# A Nanobody on the Strand Face of a DUF1797 Family Protein

## The covered surface

The surface covered by the binder is a run of strands and a connecting loop on a DUF1797 family protein from Bacillaceae, and the binder is a nanobody. Nothing here was measured in a laboratory: the structures and the binding outcomes are all computational predictions.

Target sequence: MDLEELKKYLEIGHDIEFKFNNEKYSITPTGTGFCLTKFYNLDHQEYEHFDEFINKVTLNKYKLKDILDQINEIFIY

Starting nanobody: QVQLQESGGGLVQAGGSLRLSCAASGNISSIPIMGWYRQAPGKEREFVAAILREGNALYADSVKGRFTISRDNAKNTVYLQMNSLKPEDTAVYYCASPRFEYWGQGTQVTVSS

In silico complex, binder last:
Amino acid sequence: MDLEELKKYLEIGHDIEFKFNNEKYSITPTGTGFCLTKFYNLDHQEYEHFDEFINKVTLNKYKLKDILDQINEIFIY
Amino acid sequence: QVQLQESGGGLVQAGGSLRLSCAASGNISSIPIMGWYRQAPGKEREFVAAILREGNALYADSVKGRFTISRDNAKNTVYLQMNSLKPEDTAVYYCASPRFEYWGQGTQVTVSS
């Protein structure tokens, strides 16, 4: 997954599910922004704009933009 | 602070349906995400479904297409509609917002073959 693919799917309204380091996550476009949710404990991070979201959202202290090539089991809904 | 109370559990035959309710004593409209978890005997608690404040839903793979989560902010209640129930759905079901440490007491769901 690269950044342009991610942006395209989210801007047209797809939910994206994936795994990183054996943890399951979802990215959900909402009416007010974009939300990353960790499935097990429902930790979540929400930002209004895509640029803010991609630059600030973290998975276990890793920035999403830095590990996009390491996510797996990707499902686009 | 919010207190959560589940209801709607019971015994049902495989293929049947149940609707769980989670009534909150406080205002849930300020809670960003609410969810359902379940725990079967001898197993770890597992995620079932969650609903965001804006109505978007997340589901565990094992329940997708069979379960539907919804929320009614006016009634301060979250629902879990469970269709096409299977014996492996047998568990105690908990309503929760774990980040804020809000947990219900649980309601037993038993699915007989």

Residues are numbered sequentially along each chain, not by an antibody scheme.

The middle of the target's surface is largely nonpolar, with Phe39 and Leu42 prominent and Thr37 and Cys35 nearby. Around it lie polar and charged residues: Glu17 and Lys24 on one side, Asp43, His44 and Glu46 on another. In the starting model, the binder's framework residues Tyr37 and Phe47 rested on Leu42. Its Asp61 formed a salt bridge with target Lys24, and its Lys64 formed one with target Glu17. The three binding loops, CDR1, CDR2 and CDR3, covered the rest. This starting design was the first reference.

## CDR2 and CDR3 over the strands

The first variant carried L58Y, in CDR2. Leu58 of the binder sat against Ser26, Thr37 and Phe39 of the target. The L58Y variant was predicted to show far weaker binding than the reference, which was kept. The model found no dependable placement for Tyr58, so no new contacts can be read. Tyrosine's larger, partly polar side chain probably suited this mostly nonpolar site poorly.

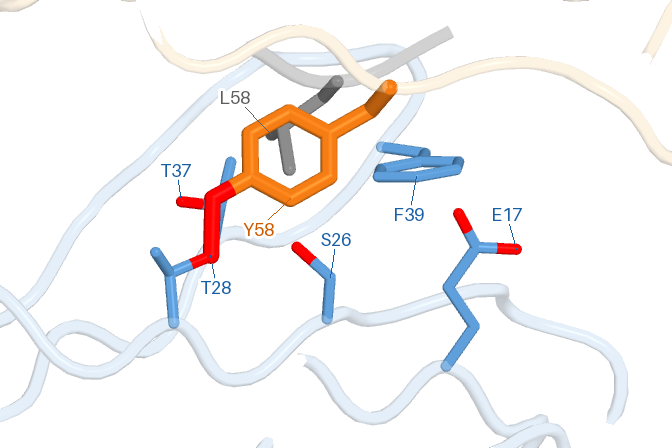
L58Y with target residues Ser26, Thr37 and Phe39; the old side chain is gray, the new one orange and the target blue. Throughout, dashed lines are the polar contacts of just the one model drawn; the description keeps to bonds found in a majority of the models.

The next variant combined two CDR3 replacements, P98K and R99G. Pro98 made only slight contact with target Asn41 and Leu42, while the side chain of Arg99 hydrogen-bonded to the backbone of target His44. By the model's reckoning, the double variant was a far weaker binder than the reference, which stayed in place. Neither new residue could be placed reliably. Glycine has no side chain to replace arginine's hydrogen bond, which may have contributed, but the two effects cannot be separated.

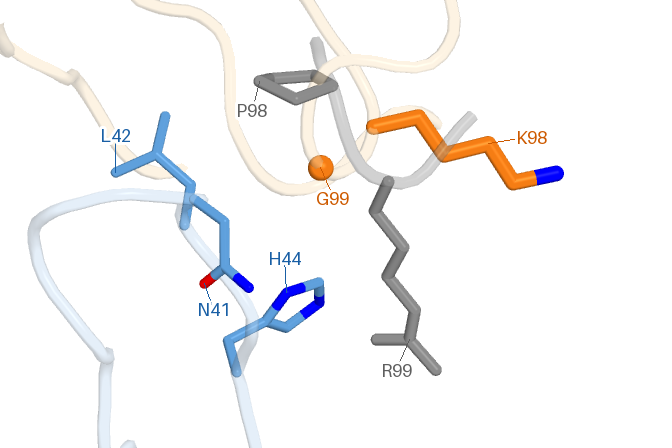
P98K and R99G laid onto the earlier pose, near target residues Asn41, Leu42 and His44.

E54S returned to CDR2. Glu54 lay against target Thr30 and hydrogen-bonded to Thr30, Thr32 and the backbone of Gly31 and Thr32, although target Glu46, of like charge, was close by. According to the structural model, E54S sharply decreased binding to the target, and the reference did not change. The position of Ser54 was left unresolved. Serine is shorter and uncharged, so it probably could not replace glutamate's hydrogen bonds.

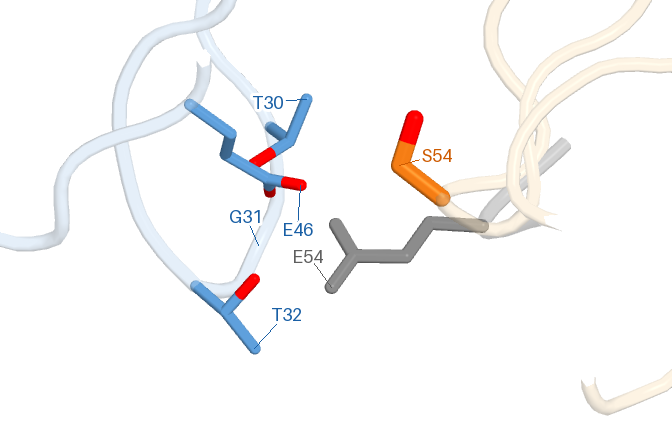
E54S laid onto the earlier pose, near target residues Thr30, Gly31, Thr32 and Glu46.

R99H took up position 99 alone, where the arginine's one listed contact was its hydrogen bond to the backbone of target His44. For R99H, binder against the target, the entry was a predicted improvement on the reference, and the variant became the new reference. His99 was modelled with its side chain hydrogen-bonded to and resting on target Asp43, and with a backbone-to-backbone hydrogen bond to Asn41. Binder Leu52 also gained contact with target His44. A likely reason is that histidine, polar and able to carry positive charge, suits a site beside an aspartate.

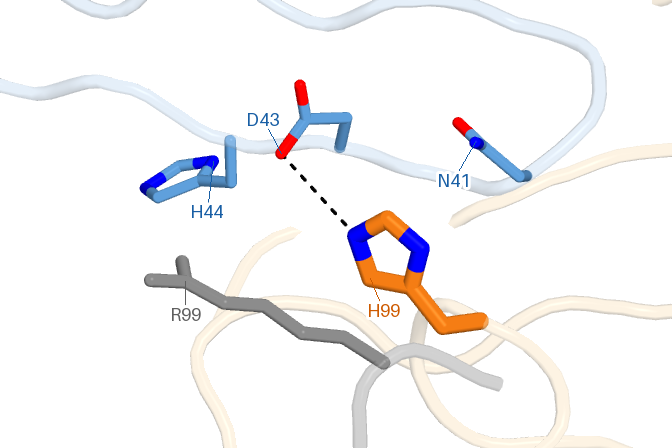
R99H with target residues Asn41, Asp43 and His44.

## CDR1 and the neighboring aromatic residues

G35P altered CDR1. Gly35 made only slight contact with target Leu42. Following G35P, the binder–target complex was predicted to show severely impaired binding, so the His99 design remained the reference. No trustworthy position emerged for Pro35. Proline adds bulk and stiffens the backbone, and either property could have disturbed the loop.

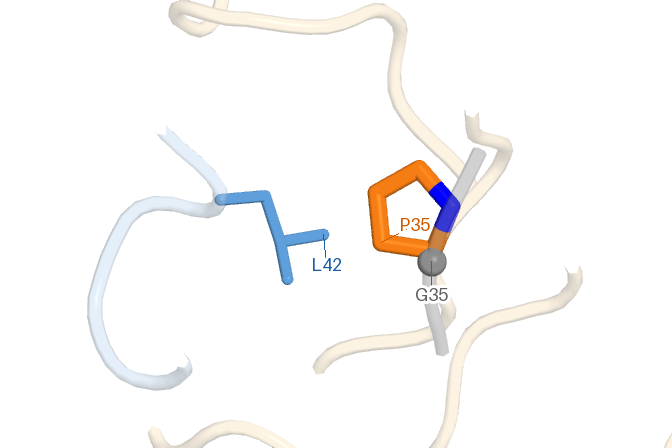
G35P with target residue Leu42.

M34I changed the neighboring residue. Met34, too, only grazed target Leu42. The predicted grip of the M34I variant on the target loosened greatly, and the reference was retained. Ile34 had no reliable placement. So slight a contact does not explain so large a loss.

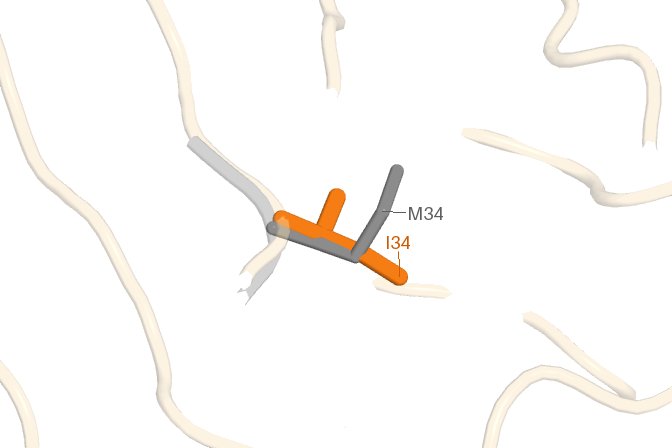
M34I laid onto the earlier pose, with no target residue close enough to be drawn.

Two aromatic residues were then replaced together, Y59M in CDR2 and F100I in CDR3. Tyr59 lightly touched target Phe39, and Phe100 lay against target Tyr40. The paired variant was predicted to show much weaker binding than the reference, which was not replaced. The model settled on no position for either new residue. Both replacements removed an aromatic ring, a plausible cause, though the pair does not show which loss mattered more.

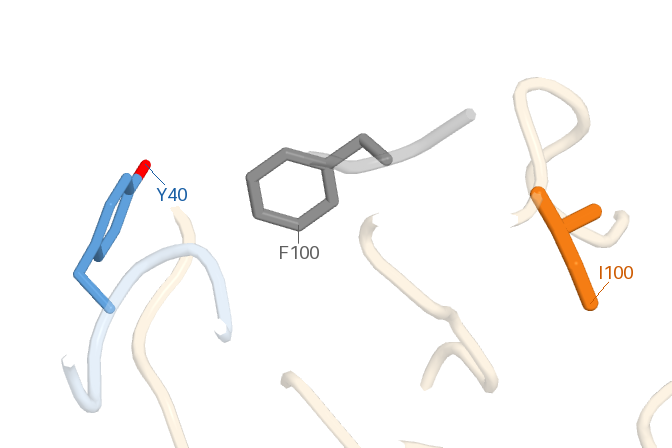
F100I, from the paired variant, laid onto the earlier pose near target residue Tyr40.

G35Y put a large aromatic side chain where Gly35 had made its slight contact with target Leu42. By the model's reckoning, the G35Y variant was a far weaker binder than the reference, which carried on unchanged. Tyr35 could not be located with confidence. As with proline, added bulk at this position is the likeliest problem.

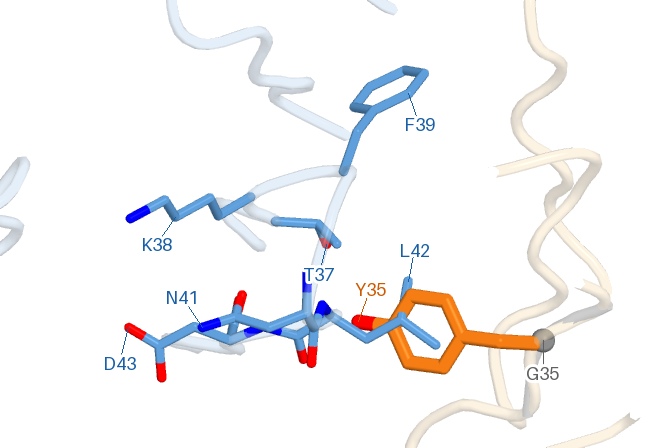
G35Y laid onto the earlier pose, near target residues Thr37, Phe39, Leu42 and Asp43.

## The nonpolar center and its polar edge

L58H revisited the CDR2 leucine that rested on target Ser26, Thr37 and Phe39. According to the structural model, L58H strongly decreased binding to the target, and the reference held. His58 was given no dependable position. A polar ring was probably a poor substitute for an aliphatic side chain against Phe39.

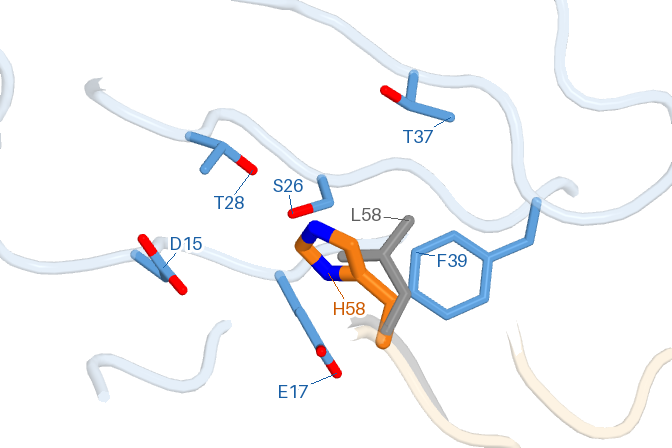
L58H laid onto the earlier pose, near target residues Ser26, Thr37 and Phe39.

F100W exchanged one aromatic residue for another in CDR3, where Phe100 lay against target Tyr40. For F100W, binder against the target, the entry was a large predicted regression from the reference, which was kept. Trp100 had no settled placement. Since the aromatic character was preserved, tryptophan's greater size is the more likely difficulty.

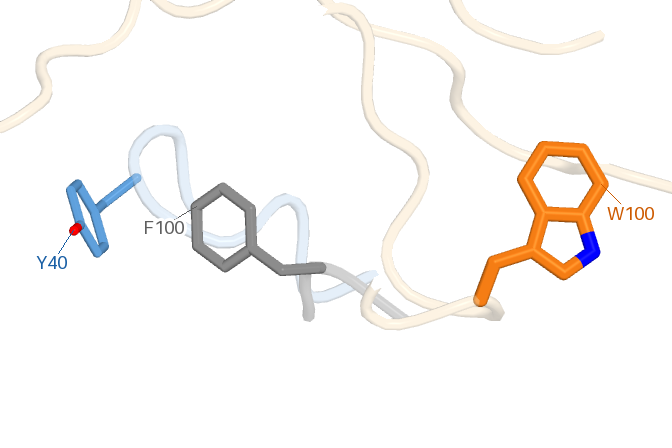
F100W laid onto the earlier pose, near target residue Tyr40.

E54S was tried again, this time in the reference carrying His99. There, Glu54 rested on target Thr30 and hydrogen-bonded to Thr32, with Glu46 still nearby. Following E54S, the complex was again predicted to show severely impaired binding, and the reference stood. Ser54 was again not placed reliably. The earlier inference still fits: serine is probably too short to do glutamate's work.

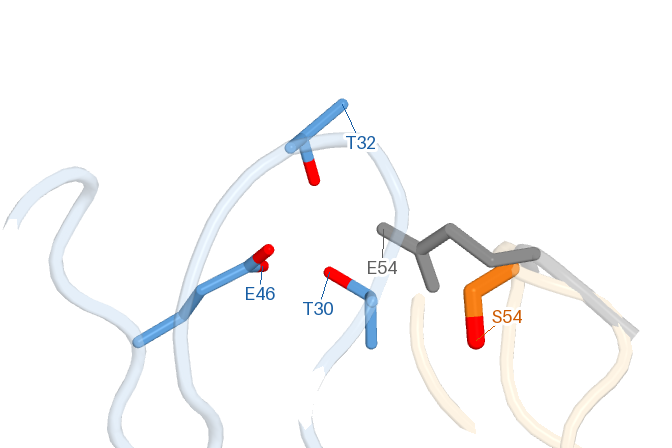
E54S in the His99 design, laid onto the earlier pose near target residues Thr30, Thr32 and Glu46.

P32K replaced a CDR1 proline that lay against target His44. The predicted grip of the P32K variant on the target tightened, and this design became the new reference. Lys32 kept the contact with His44 and added a salt bridge with target Glu46. Elsewhere, binder Pro98 gained contact with His44 while Leu52 lost it. The attraction between lysine and glutamate is the likely reason for the predicted gain.

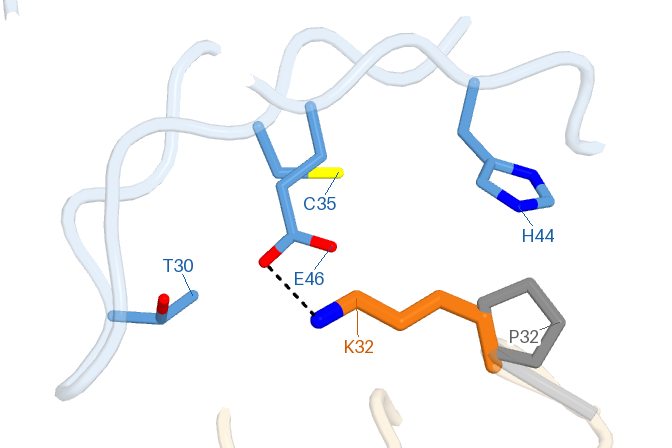
P32K with target residues His44 and Glu46.

H99L tested the CDR3 position once more. His99 had a backbone-to-backbone hydrogen bond with target Asn41, side-chain hydrogen bonds to Asn41 and Asp43, and contact with Asp43. The H99L variant was predicted to show far weaker binding than the reference, which remained the Lys32 design. Leu99 could not be placed with confidence. Leucine's nonpolar side chain cannot form those hydrogen bonds, which probably counted against it.

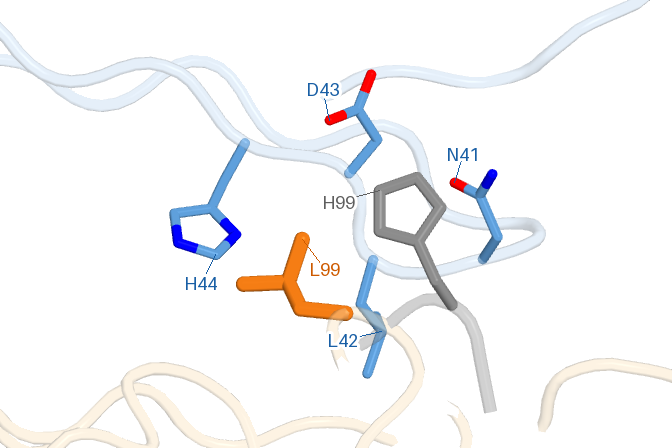
H99L laid onto the earlier pose, near target residues Asn41, Asp43 and His44.

L58M and H99N were introduced together. Leu58 still rested on target Ser26, Thr37 and Phe39, and His99 still bonded to Asn41 and Asp43. By the model's reckoning, the double variant was a stronger binder than the reference, and it became the new reference. Met58 kept all three of leucine's contacts. Asn99 kept the backbone bond and a side-chain bond to Asn41 but lost Asp43. Binder Tyr37 gained a hydrogen bond to the backbone of Phe39, while Ala50 lost contact with Leu42. Each replacement preserved the general character of its site, nonpolar at 58 and polar at 99, but the credit cannot be divided.

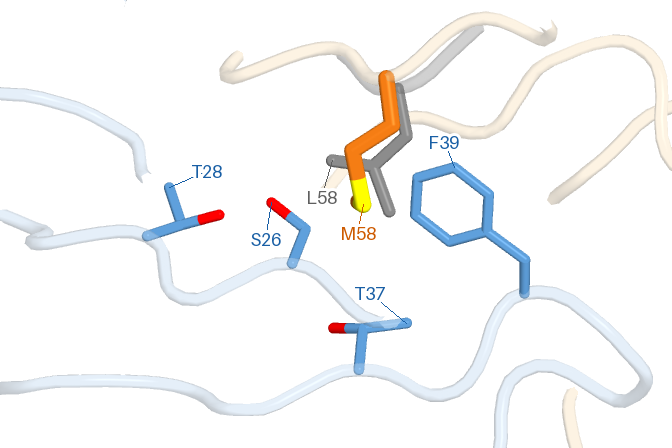
L58M, from the paired variant, with target residues Ser26, Thr37 and Phe39.

## CDR2 beside Thr28, and its surroundings

L52Y changed a CDR2 leucine resting on target Thr28 and Cys35. According to the structural model, L52Y left binding to the target about the same, and the reference was not replaced. Tyr52 hydrogen-bonded to Thr28 and Thr37 and also reached Thr30. Binder Lys32 gained a hydrogen bond to Thr32, and Ala50 regained contact with Leu42. The contacts do not explain why these additions brought no predicted gain.

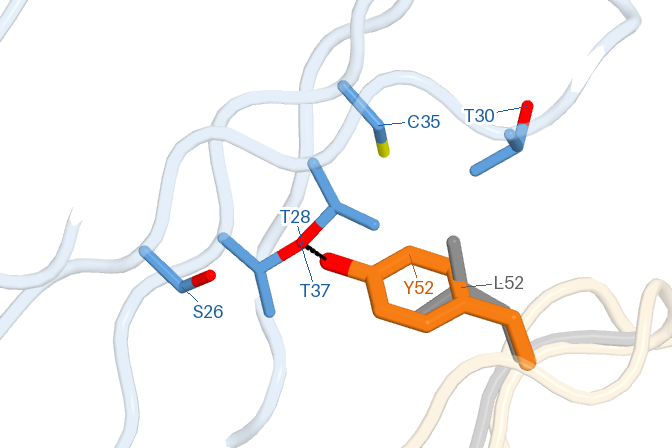
L52Y with target residues Thr28, Thr30, Cys35 and Thr37.

G35F and A57R were paired. Gly35 made slight contact with target Leu42, and Ala57 with target Asp15. For this pair, binder against the target, the entry was a large predicted regression from the reference, which was retained. Neither new side chain had a reliable position. Phenylalanine's bulk at position 35 is a plausible cause, but the part played by Arg57 is unknown.

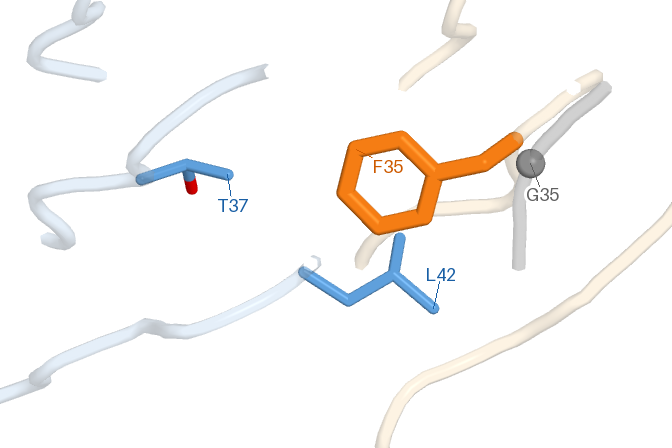
G35F, from the paired variant, with target residues Thr37 and Leu42.

N56S altered a CDR2 asparagine that lay against target Thr28. Following N56S, the complex was predicted to show impaired binding, and the reference was kept. Ser56 only grazed Thr28, although Ala50 regained contact with Leu42. Serine's smaller side chain probably covered Thr28 less well.

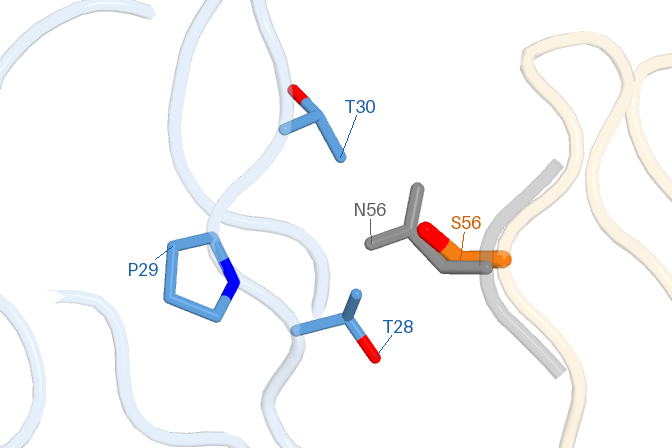
N56S with target residues Thr28, Pro29 and Thr30.

The best design overall was therefore the one carrying Lys32, Met58 and Asn99, predicted to bind far more strongly than the starting nanobody.

Final nanobody: QVQLQESGGGLVQAGGSLRLSCAASGNISSIKIMGWYRQAPGKEREFVAAILREGNAMYADSVKGRFTISRDNAKNTVYLQMNSLKPEDTAVYYCASPNFEYWGQGTQVTVSS

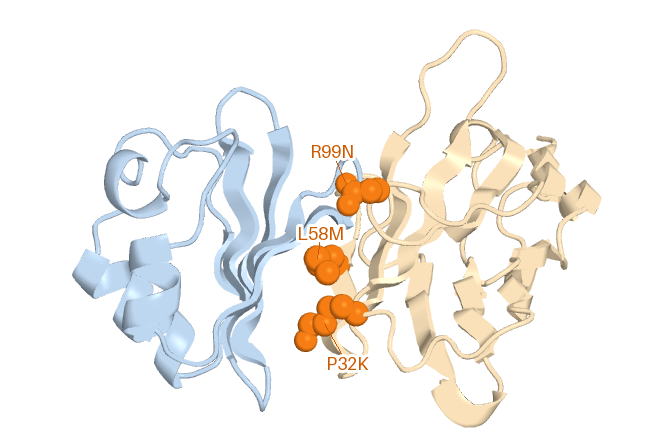
The whole final complex, with the target pale blue, the binder pale orange and the side chains that differ from the start shown as orange spheres.

## What this target wants from a binder

The predictions favor a nonpolar center with a polar, charge-matched rim. At position 58, facing Ser26, Thr37 and Phe39, they favor a flexible aliphatic side chain, leucine or methionine, over tyrosine or histidine. Position 52 is more tolerant: leucine and tyrosine came out about equal.

At the rim, lysine at 32 suits target Glu46. Position 99 favors a polar side chain that can hydrogen-bond near Asn41: histidine was predicted to improve on arginine, and asparagine did well alongside Met58. Leucine there is best avoided, and glycine is doubtful, having been tested only with P98K. Glutamate at 54 is worth keeping despite its closeness to Glu46, since serine brought a large predicted loss in both settings. Asparagine at 56 is favored over serine.

Some positions seem to matter beyond their direct contacts. Gly35 is best left alone, as proline and tyrosine each brought large predicted losses, and so did phenylalanine when paired with A57R. Met34 is also best kept, for reasons the contacts do not reveal. Phenylalanine at 100 is favored over tryptophan, and probably over isoleucine, which was tested only with Y59M. The salt bridges from Asp61 to Lys24 and from Lys64 to Glu17 were never tested, but their matched charges give good reason to preserve them.